Which residue gives this site its character? It is an aspartate, a negatively charged residue in a loop just after a helix, with leucines on both sides and a proline close behind. The target is putative redox-active disulfide protein 2 from Oscillospiraceae, and the binder is an antibody Fv, a heavy and a light variable domain. Every structure and outcome here is computed, and none has been checked in the laboratory.

Target sequence: MALFGFGKKNGEEKPACTCSCGCGCEPSAVPSDLGPITKVRVLGSGCKNCHTLLESTQEAVRTLDLPVQVEYVTDMQEIMASGAMMMPALEINGRIASGGRVLKASQVVKLLEDWGR

Starting binder, heavy then light chain: VH: EVQLQESGPSLVKPSQTLSLTCSVTGDSTPRRYLSWIRKFPGNKLEYMGYIMYGGWPFYHPSLKSRISITRDTSKNQYYLQLNSVTTEDTATYYCASPGPRVWGAGTTVTVSS VL: DIVLTQSPATLSVTPGDSVSLSCRASQSVDDHVHWYQQKSHESPRLLIKYASELLSGIPSRFSGSGSGTDFTLSINSVETEDFGMYFCQQRYNPPITFGGGTKLEIK

A model of the two together, with the target as the first chain:
């Protein structure tokens, strides 16, 4: 074990974050997926809570008048590939922004406004 | 109610940088993002870009190499810079927010020797 | 880029006439079309958002319709204060684009 095992003689179970303490964890180097919002998806199996999150998200996008469409993803293979741990999930620019929660439109608005930090 | 006011030079020489400020005042209506839009002689409108509250701008691709949209949240001001201007950049410049329901009065900028 | 084509370029009418202004998109934009009015020496004013949602304070003689690629702004019984430029805008995909405008003028 590399680098990884010293503190482990115990407890080196940290996943290698590219894997030393400076290892590309600088936020400013994150790809442009943290830039302006270009993709918004709601991931869910079609349940009532999933539809509620979809509606809240659509309302939020229209409130902000963002030039994006909200995609509703129900294909389980695609949902699992997204890395969503719990449904319904909200994905912005390929990143999971919320999982397992049904947000109100006002909460989604705040999430979208703060995006790209 | 929200009010927007553009300010900056009315005359800029070719190859210089055009710098404009949008000052936002009025009620505490939330601002989600601020847009810059210009109107050319002949009534053609161009959406130049916008900046979200998080500070990331989105630019029209044709302007990407020479445009900058920034803000100062402490002054509630938004800024447009357009580098290397030519006479084709002569236009009335507007800031607008959000979903552009509210537009500033506009400022006419002439690019001329 | 999504191109919006407005027609006619100029529409000459007498107050009291009813008119329709056309905006056609080069690809589907669902209902993501806004309509603006700009009178001489004024800033643009948003009339309708999302093809058909009339903004508060806009006279009910204005209405919008359409979806996909074909959109219409209608004015029932044009009044003298309605003369000016009308622009459509799509916000479906960046870059956000405007149509070339229709000038509504007195005959």
């Amino acid at each position: 074990m590399a680098l990884f095992g010293f503190g482990k003689k115990n407890g080196e179970e940290k996943p290698a974050c590219t894997c030393s303490c400076g290892c590309g964890c600088e936020p400013s180097a994150v790809p442009s997926d943290l830039g302006p919002i270009t993709k918004v998806r709601v991931l869910g199996s079609g349940c009532k809570n999933c539809h509620t999150l979809l509606e809240s998200t659509q309302e939020a996008v229209r409130t902000l008048d963002l030039p994006v469409q909200v995609e509703y993803v129900t294909d389980m293979q695609e949902i699992m590939a997204s890395g969503a741990m719990m449904m319904p999930a909200l994905e912005i620019n390929g990143r999971i922004a919320s999982g397992g929660r049904v947000l109100k439109a006002s909460q989604v608005v705040k999430l979208l406004e703060d995006w790209g930090r | 109610e929200v009010q927007l006011q553009e300010s900056g030079p009315s005359l800029v020489k070719p190859s210089q940088t055009l710098s404009l400020t949008c000052s936002v005042t009025g009620d505490s209506t939330p601002r989600r993002y601020l847009s810059w839009i210009r109107k050319f002689p002949g009534n053609k409108l161009e959406y130049m870009g916008y900046i979200m509250y998080g500070g990331w701008p989105f630019y029209h691709p044709s302007l990407k190499s020479r445009i900058s949209i920034t803000r100062d949240t402490s002054k509630n001001q938004y800024y447009l810079q357009l580098n290397s201007v030519t006479t084709e950049d002569t236009a009335t410049y507007y800031c607008a927010s959000p979903g552009p329901r509210v537009w500033g009065a506009g400022t006419t900028v002439t690019v001329s020797s | 880029d999504i191109v919006l084509t407005q027609s006619p370029a100029t529409l000459s009418v007498t107050p009291g006439d009813s008119v329709s202004l056309s905006c056609r998109a080069s690809q589907s934009v669902d209902d993501h079309v806004h309509w603006y009015q700009q009178k001489s020496h004024e800033s643009p004013r948003l009339l309708i958002k999302y093809a058909s949602e009339l903004l508060s304070g806009i006279p009910s003689r204005f209405s919008g319709s359409g979806s996909g690629t074909d959109f219409t702004l209608s004015i029932n019984s044009v009044e003298t204060e309605d003369f000016g430029m009308y622009f459509c805008q799509q916000r479906y995909n960046p870059p956000i684009t405007f149509g070339g405008g229709t000038k509504l003028e007195i005959k």

How are residues named? H: marks the binder's heavy chain and L: its light chain; a residue without a prefix belongs to the target. Numbers run sequentially along each chain.

What does the starting design touch? The aspartate is Asp65, and both chains reach it. In the model, H:Tyr33 hydrogen-bonds to the backbone of Leu64 and Asp65, while L:Arg91, L:His34 and L:Tyr50 also bond to Asp65. Around it, H:Met52 lies against Ile37 and Leu66, H:Trp56 covers Gly35 and Pro36, and L:Asp31 and L:Glu53 form salt bridges with Arg62. Each trial below changes the best design so far, called the working design.

Trial 1: what does L:R91S do in the third light-chain loop? L:Arg91 forms a salt bridge with Asp65, hydrogen-bonds to its backbone, and also contacts Pro67.

Prediction: the swap is expected to help, and it joins the working design. L:Ser91 still touches Pro67 and gains a backbone-to-backbone hydrogen bond with Val68. The bonds to Asp65 from L:Arg91 and L:His34 disappear, as does H:Tyr33's bond to its backbone. Losing a salt bridge would not normally help; perhaps the smaller serine suits this crowded spot better.

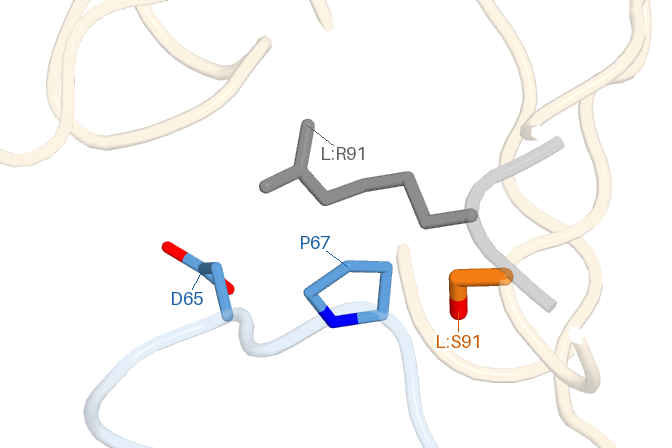
L:R91S beside Asp65 and Pro67, with the old side chain in gray, the new one in orange and the target's residues in blue. Here and below, any dashes link polar atoms that lie close in one sampled model; the text counts only contacts that most of the models share.

Trial 2: what do H:Y53F/L:H32R do together? H:Tyr53, in the second heavy-chain loop, lies against Leu64 and Glu113. L:His32, in the first light-chain loop, rests on Gln69.

Prediction: the pair is predicted to be harmless but no gain, so the working design stays as it is. H:Phe53 contacts Leu64, Leu66, Leu112 and Glu113; L:Arg32 keeps Gln69 and hydrogen-bonds to the backbone of Val68. Phenylalanine keeps the aromatic ring, which may explain part of the tolerance, but the trial cannot separate the two swaps.

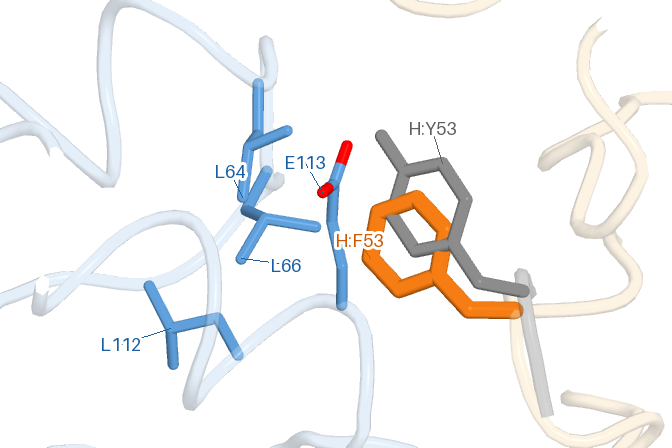
H:Y53F near Leu64, Leu66, Leu112 and Glu113, with the old binder laid onto the new pose.

Trial 3: what does H:Y33Q do at the centre of the site? H:Tyr33, in the first heavy-chain loop, spreads over Asp65, Leu66 and Pro67.

Prediction: the modelled interface deteriorates badly, and the swap is dropped. The model does not settle on a placement for H:Gln33, so its contacts cannot be described. A likely reason is the loss of a broad aromatic ring over Leu66 and Pro67, which a polar, flexible glutamine replaces poorly.

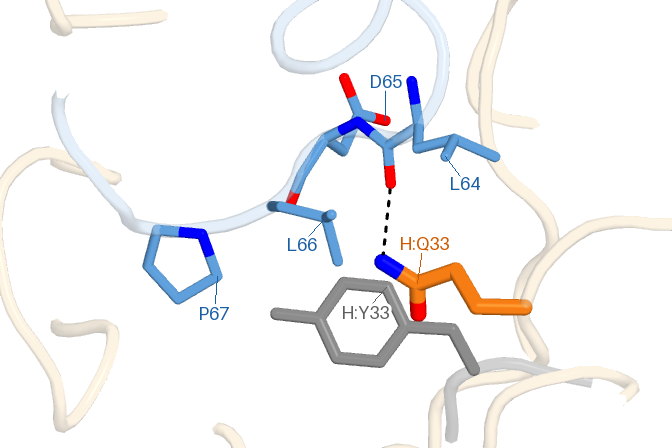
H:Y33Q with Leu64, Asp65, Leu66 and Pro67 of the target.

Trial 4: what does L:Y92A do beside Gln69? L:Tyr92, in the third light-chain loop, touches Gln69 and shares a backbone-to-backbone hydrogen bond with it.

Prediction: binding is predicted to improve, and the swap is carried forward. L:Ala92 keeps both the bond and the contact with Gln69, while H:Tyr33 loses its contact with Asp65. These contacts do not explain the gain; they show only that the link to Gln69 does not need the large tyrosine side chain.

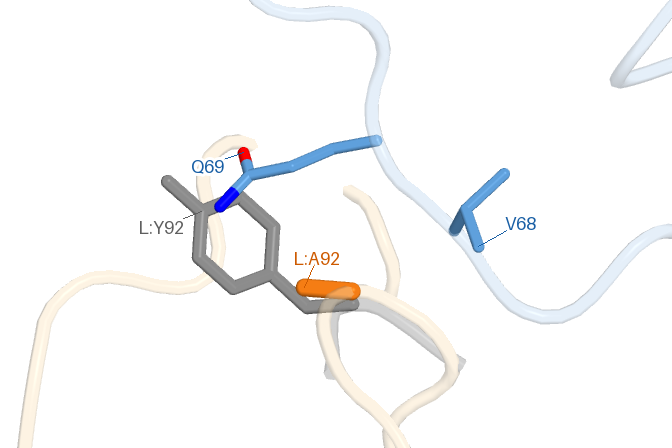
L:Y92A beside Val68 and Gln69.

Trial 5: what does H:M52F do in the second heavy-chain loop? H:Met52 sits against Pro36, Ile37 and Leu66.

Prediction: little change is expected, and methionine stays in the working design. H:Phe52 keeps Ile37 and Leu66 but not Pro36. Elsewhere, H:Tyr33 regains contact with Asp65, and the backbone of L:Ser28 hydrogen-bonds to Gln69. Both side chains are large and hydrophobic, which probably explains why either is accepted.

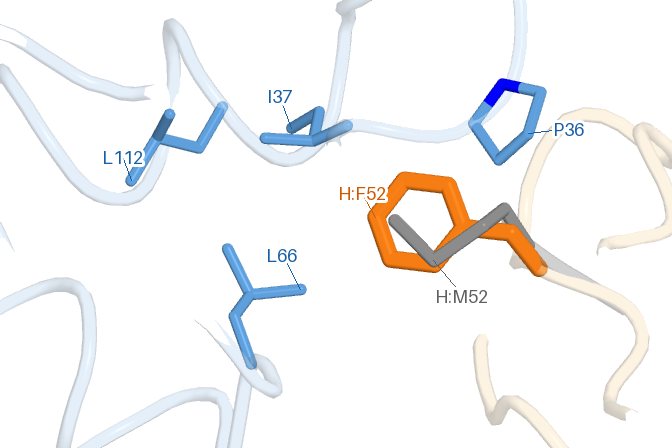
H:M52F against Pro36, Ile37, Leu66 and Leu112.

Trial 6: what does L:H32Y do on its own? L:His32 touches Gln69.

Prediction: the swap is expected to hurt, and histidine is kept. L:Tyr32 actually reaches further, touching Val68 and Gln69 and hydrogen-bonding to the backbone of Val70. H:Tyr33 also gains a bond to the backbone of Asp65 and contact with that residue, while H:Arg31 loses its contact with Arg117. The contact changes do not explain the decline.

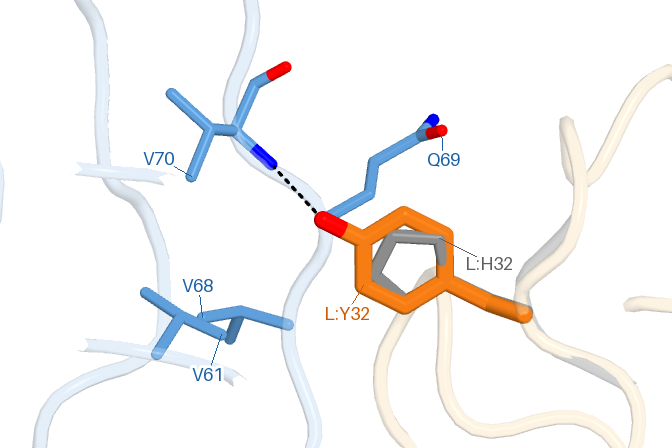
L:H32Y near Val61, Val68, Gln69 and Val70, with the old binder laid onto the new pose.

Trial 7: what does H:P30S do in the first heavy-chain loop? H:Pro30 has no steady contact with the target.

Prediction: the swap is predicted to impair binding, so proline remains. H:Ser30 makes no steady contact either. Nearby, H:Tyr33 gains contact with Asp65 and H:Arg31 loses Arg117. Nothing in these contacts accounts clearly for the result.

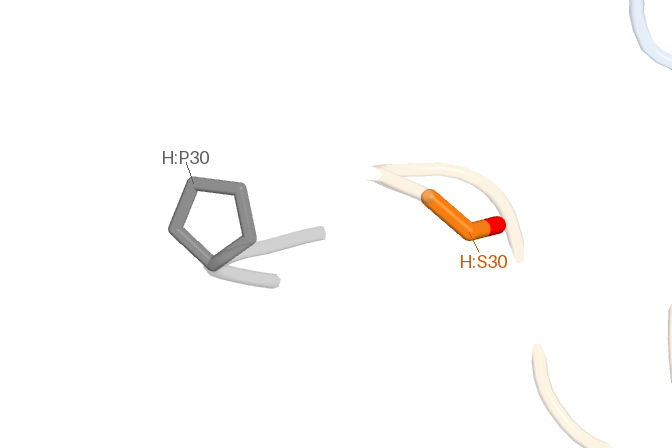
H:P30S with the old binder laid onto the new pose; no target residue lies close enough to be drawn.

Trial 8: what does L:S91E do at the position changed in the first trial? L:Ser91 touches Pro67 and pairs with Val68 through the backbone.

Prediction: the swap is predicted to be very harmful, and serine stays. L:Glu91 keeps both of those contacts, so their loss is not the cause. H:Arg31 moves away from Arg117, and H:Tyr33 loses Leu66. The likeliest problem is a new negative charge close to the negative Asp65.

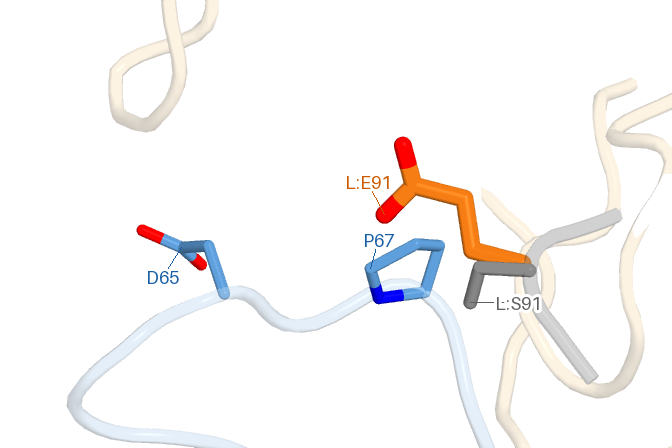
L:S91E beside Asp65 and Pro67.

Trial 9: what do H:P98T/H:G99P do in the third heavy-chain loop? H:Pro98 only grazes Leu64 and Asp65, and H:Gly99 only grazes Asp65.

Prediction: the modelled interface improves, and both swaps enter the working design. H:Thr98 hydrogen-bonds to Asp65 and rests against it, while H:Pro99 covers Leu64 and Asp65. H:Tyr33 again bonds to the backbone of Asp65 and touches it, and the backbone of L:Ser28 bonds to Gln69. H:Arg31 no longer lies near the like-charged Arg117. The added contact around Asp65 may explain the gain, but the two swaps are not tested apart.

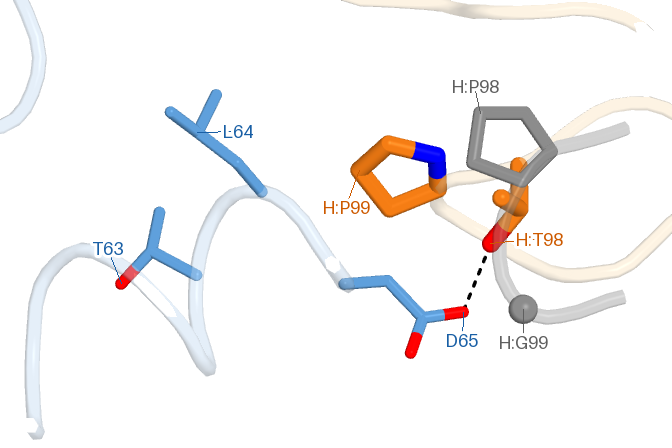
H:P98T and H:G99P near Thr63, Leu64 and Asp65, with the old binder laid onto the new pose.

Trial 10: what does L:H32Y do in this changed setting? L:His32 still rests on Gln69.

Prediction: the swap is again expected to hurt, and histidine stays. L:Tyr32 touches Val61, Val68 and Gln69, and H:Arg101 gains contact with Asp65, but L:Ser28 loses its backbone bond to Gln69. As before, wider contact does not bring a better result, and the cause remains unclear.

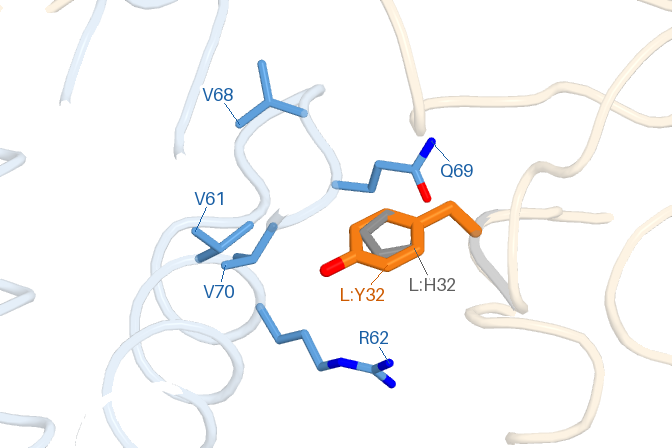
L:H32Y near Val61, Arg62, Val68, Gln69 and Val70 in the updated working design.

Trial 11: what does H:R101K do in the third heavy-chain loop? H:Arg101 forms a salt bridge with Asp65.

Prediction: binding is predicted to be impaired, and arginine is retained. H:Lys101 makes no steady contact with the target. H:Thr98 loses its bond and contact with Asp65, and H:Tyr33 loses its contact there too. Lysine is also positive, so positive charge alone does not seem enough to preserve this cluster.

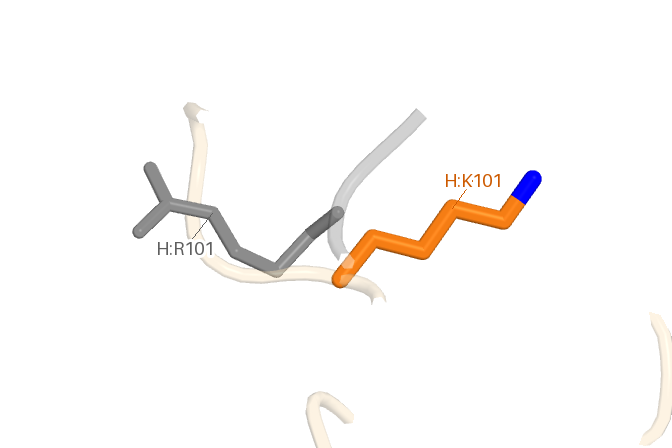
H:R101K with the old binder laid onto the new pose; no target residue lies close enough to be drawn.

Trial 12: what does L:Y50E do in the second light-chain loop? L:Tyr50 lies against Arg62 and hydrogen-bonds to Asp65.

Prediction: the swap is expected to hurt severely, and tyrosine stays. The model gives no dependable placement for L:Glu50. Glutamate lacks the aromatic ring and brings negative charge near Asp65, which probably outweighs any attraction to Arg62.

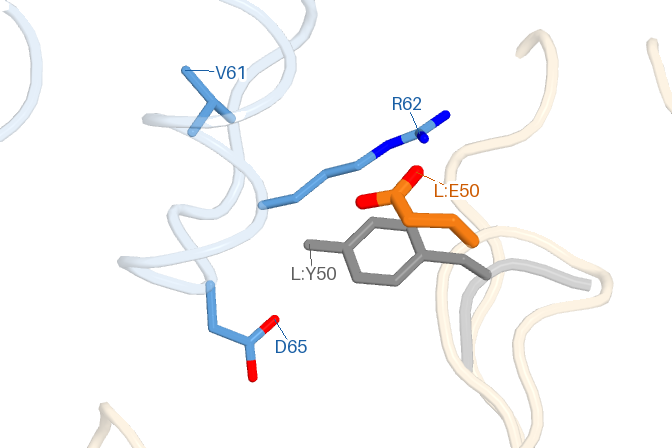
L:Y50E near Val61, Arg62 and Asp65.

Trial 13: what does H:W56L do at the edge of the site? H:Trp56 covers Gly35 and Pro36 and hydrogen-bonds to the backbone of Gly116.

Prediction: the modelled interface deteriorates, and tryptophan is kept. H:Leu56 touches Gly35, Pro36, Trp115 and Gly116, but the salt bridge between L:Glu53 and Arg62 is lost. Leucine's side chain cannot form tryptophan's hydrogen bond, a plausible part of the cost.

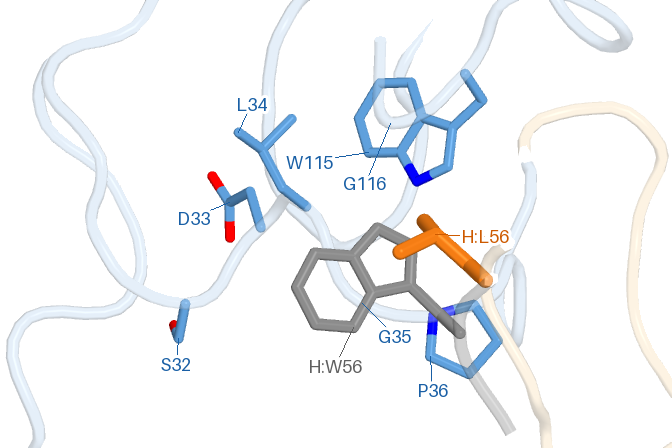
H:W56L among Ser32, Asp33, Leu34, Gly35, Pro36, Trp115 and Gly116.

Trial 14: what do H:P99E/L:Y50I do together? H:Pro99 covers Leu64 and Asp65; L:Tyr50 touches Arg62 and bonds to Asp65.

Prediction: the pair is predicted to be very harmful, and neither swap is kept. Neither new side chain has a reliable modelled position. Glutamate adds negative charge near Asp65, while isoleucine cannot replace tyrosine's hydrogen bond; either could contribute, and their shares cannot be separated.

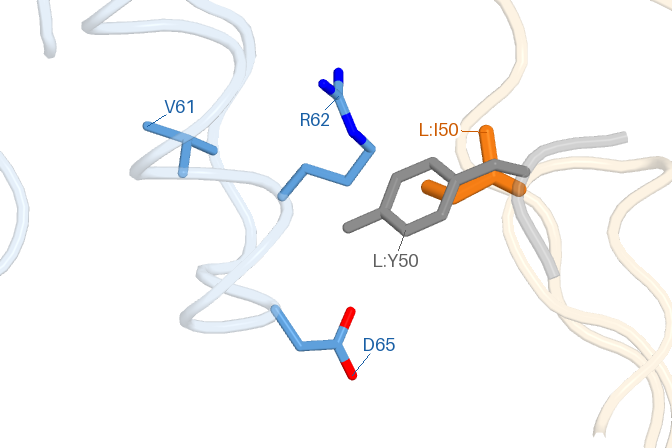
L:Y50I near Val61, Arg62 and Asp65.

Trial 15: what does L:H32S do beside Gln69? L:His32 rests against that residue.

Prediction: a large loss is expected, and histidine stays. L:Ser32 scarcely reaches Gln69, and the backbone bond from L:Ser28 to Gln69 disappears. Serine is probably too small to fill the space histidine occupies.

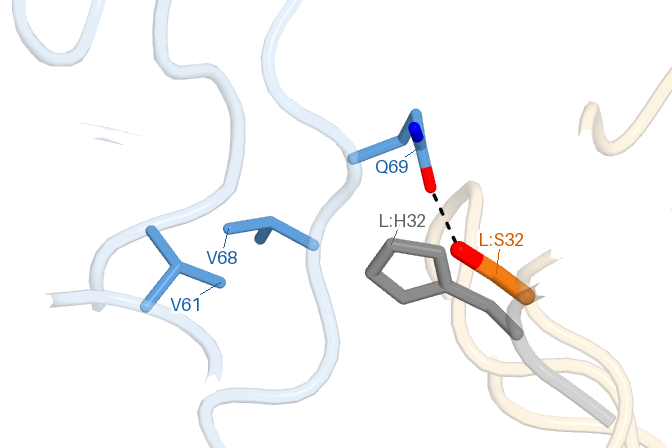
L:H32S near Val61, Val68 and Gln69.

Trial 16: what do H:R31H/L:I96V do together? H:Arg31 forms a salt bridge with Glu113, and L:Ile96 touches Pro67.

Prediction: the pair is predicted to be harmless without improving the design, so neither swap is adopted. H:His31 still touches Glu113 and hydrogen-bonds to it; L:Val96 makes only slight contact with Pro67. H:Trp56 gains Gly116, while L:Glu53 loses its salt bridge with Arg62. The retained polar link to Glu113 may help explain the tolerance, though the swaps are not separated.

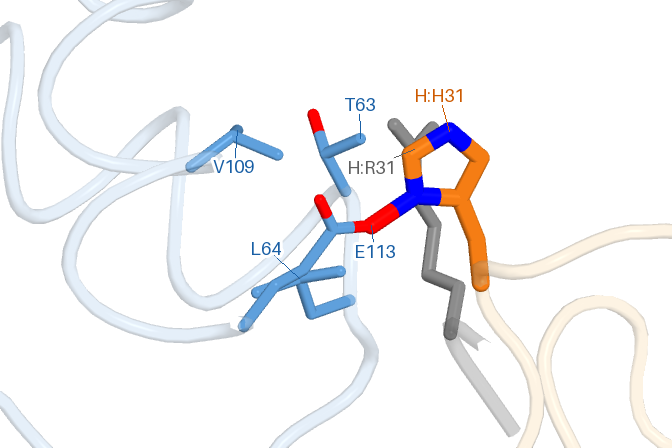
H:R31H near Thr63, Leu64, Val109 and Glu113.

Which design is best overall? It is the working design from trial 9, carrying L:R91S, L:Y92A and H:P98T/H:G99P. It is predicted to be far better than the start.

Final binder, heavy then light chain: VH: EVQLQESGPSLVKPSQTLSLTCSVTGDSTPRRYLSWIRKFPGNKLEYMGYIMYGGWPFYHPSLKSRISITRDTSKNQYYLQLNSVTTEDTATYYCASTPPRVWGAGTTVTVSS VL: DIVLTQSPATLSVTPGDSVSLSCRASQSVDDHVHWYQQKSHESPRLLIKYASELLSGIPSRFSGSGSGTDFTLSINSVETEDFGMYFCQQSANPPITFGGGTKLEIK

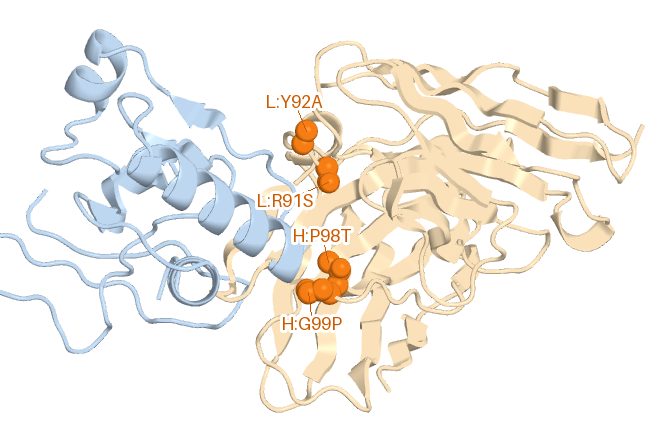
The whole final complex, with the target in pale blue, the binder in pale orange and the side chains that differ from the start as orange spheres.

What does this target want from a binder? The predictions favor a close, mostly uncharged surface around Asp65, with positive charge placed selectively. H:Tyr33 and L:Tyr50 are best kept as tyrosines: glutamine fails at the first, glutamate at the second, and isoleucine there fails alongside another swap. H:Arg101 favors arginine over lysine. Threonine at H:98 and proline at H:99 help as a pair.

What suits the surroundings? A small serine at L:91 is favored over arginine and, by a wide margin, over glutamate; alanine at L:92 is favored over tyrosine. L:32 favors histidine over tyrosine and especially serine, while arginine is tolerated there in a paired trial. H:56 favors tryptophan over leucine, and H:30 favors proline over serine for reasons the contacts leave open. H:52 accepts either methionine or phenylalanine.

What should be avoided? Above all, new negative charge beside Asp65: glutamate does badly at L:91 and L:50, and also at H:99, though only in a paired trial. More contact is not a dependable goal either, since tyrosine at L:32 gains contacts and still falls behind.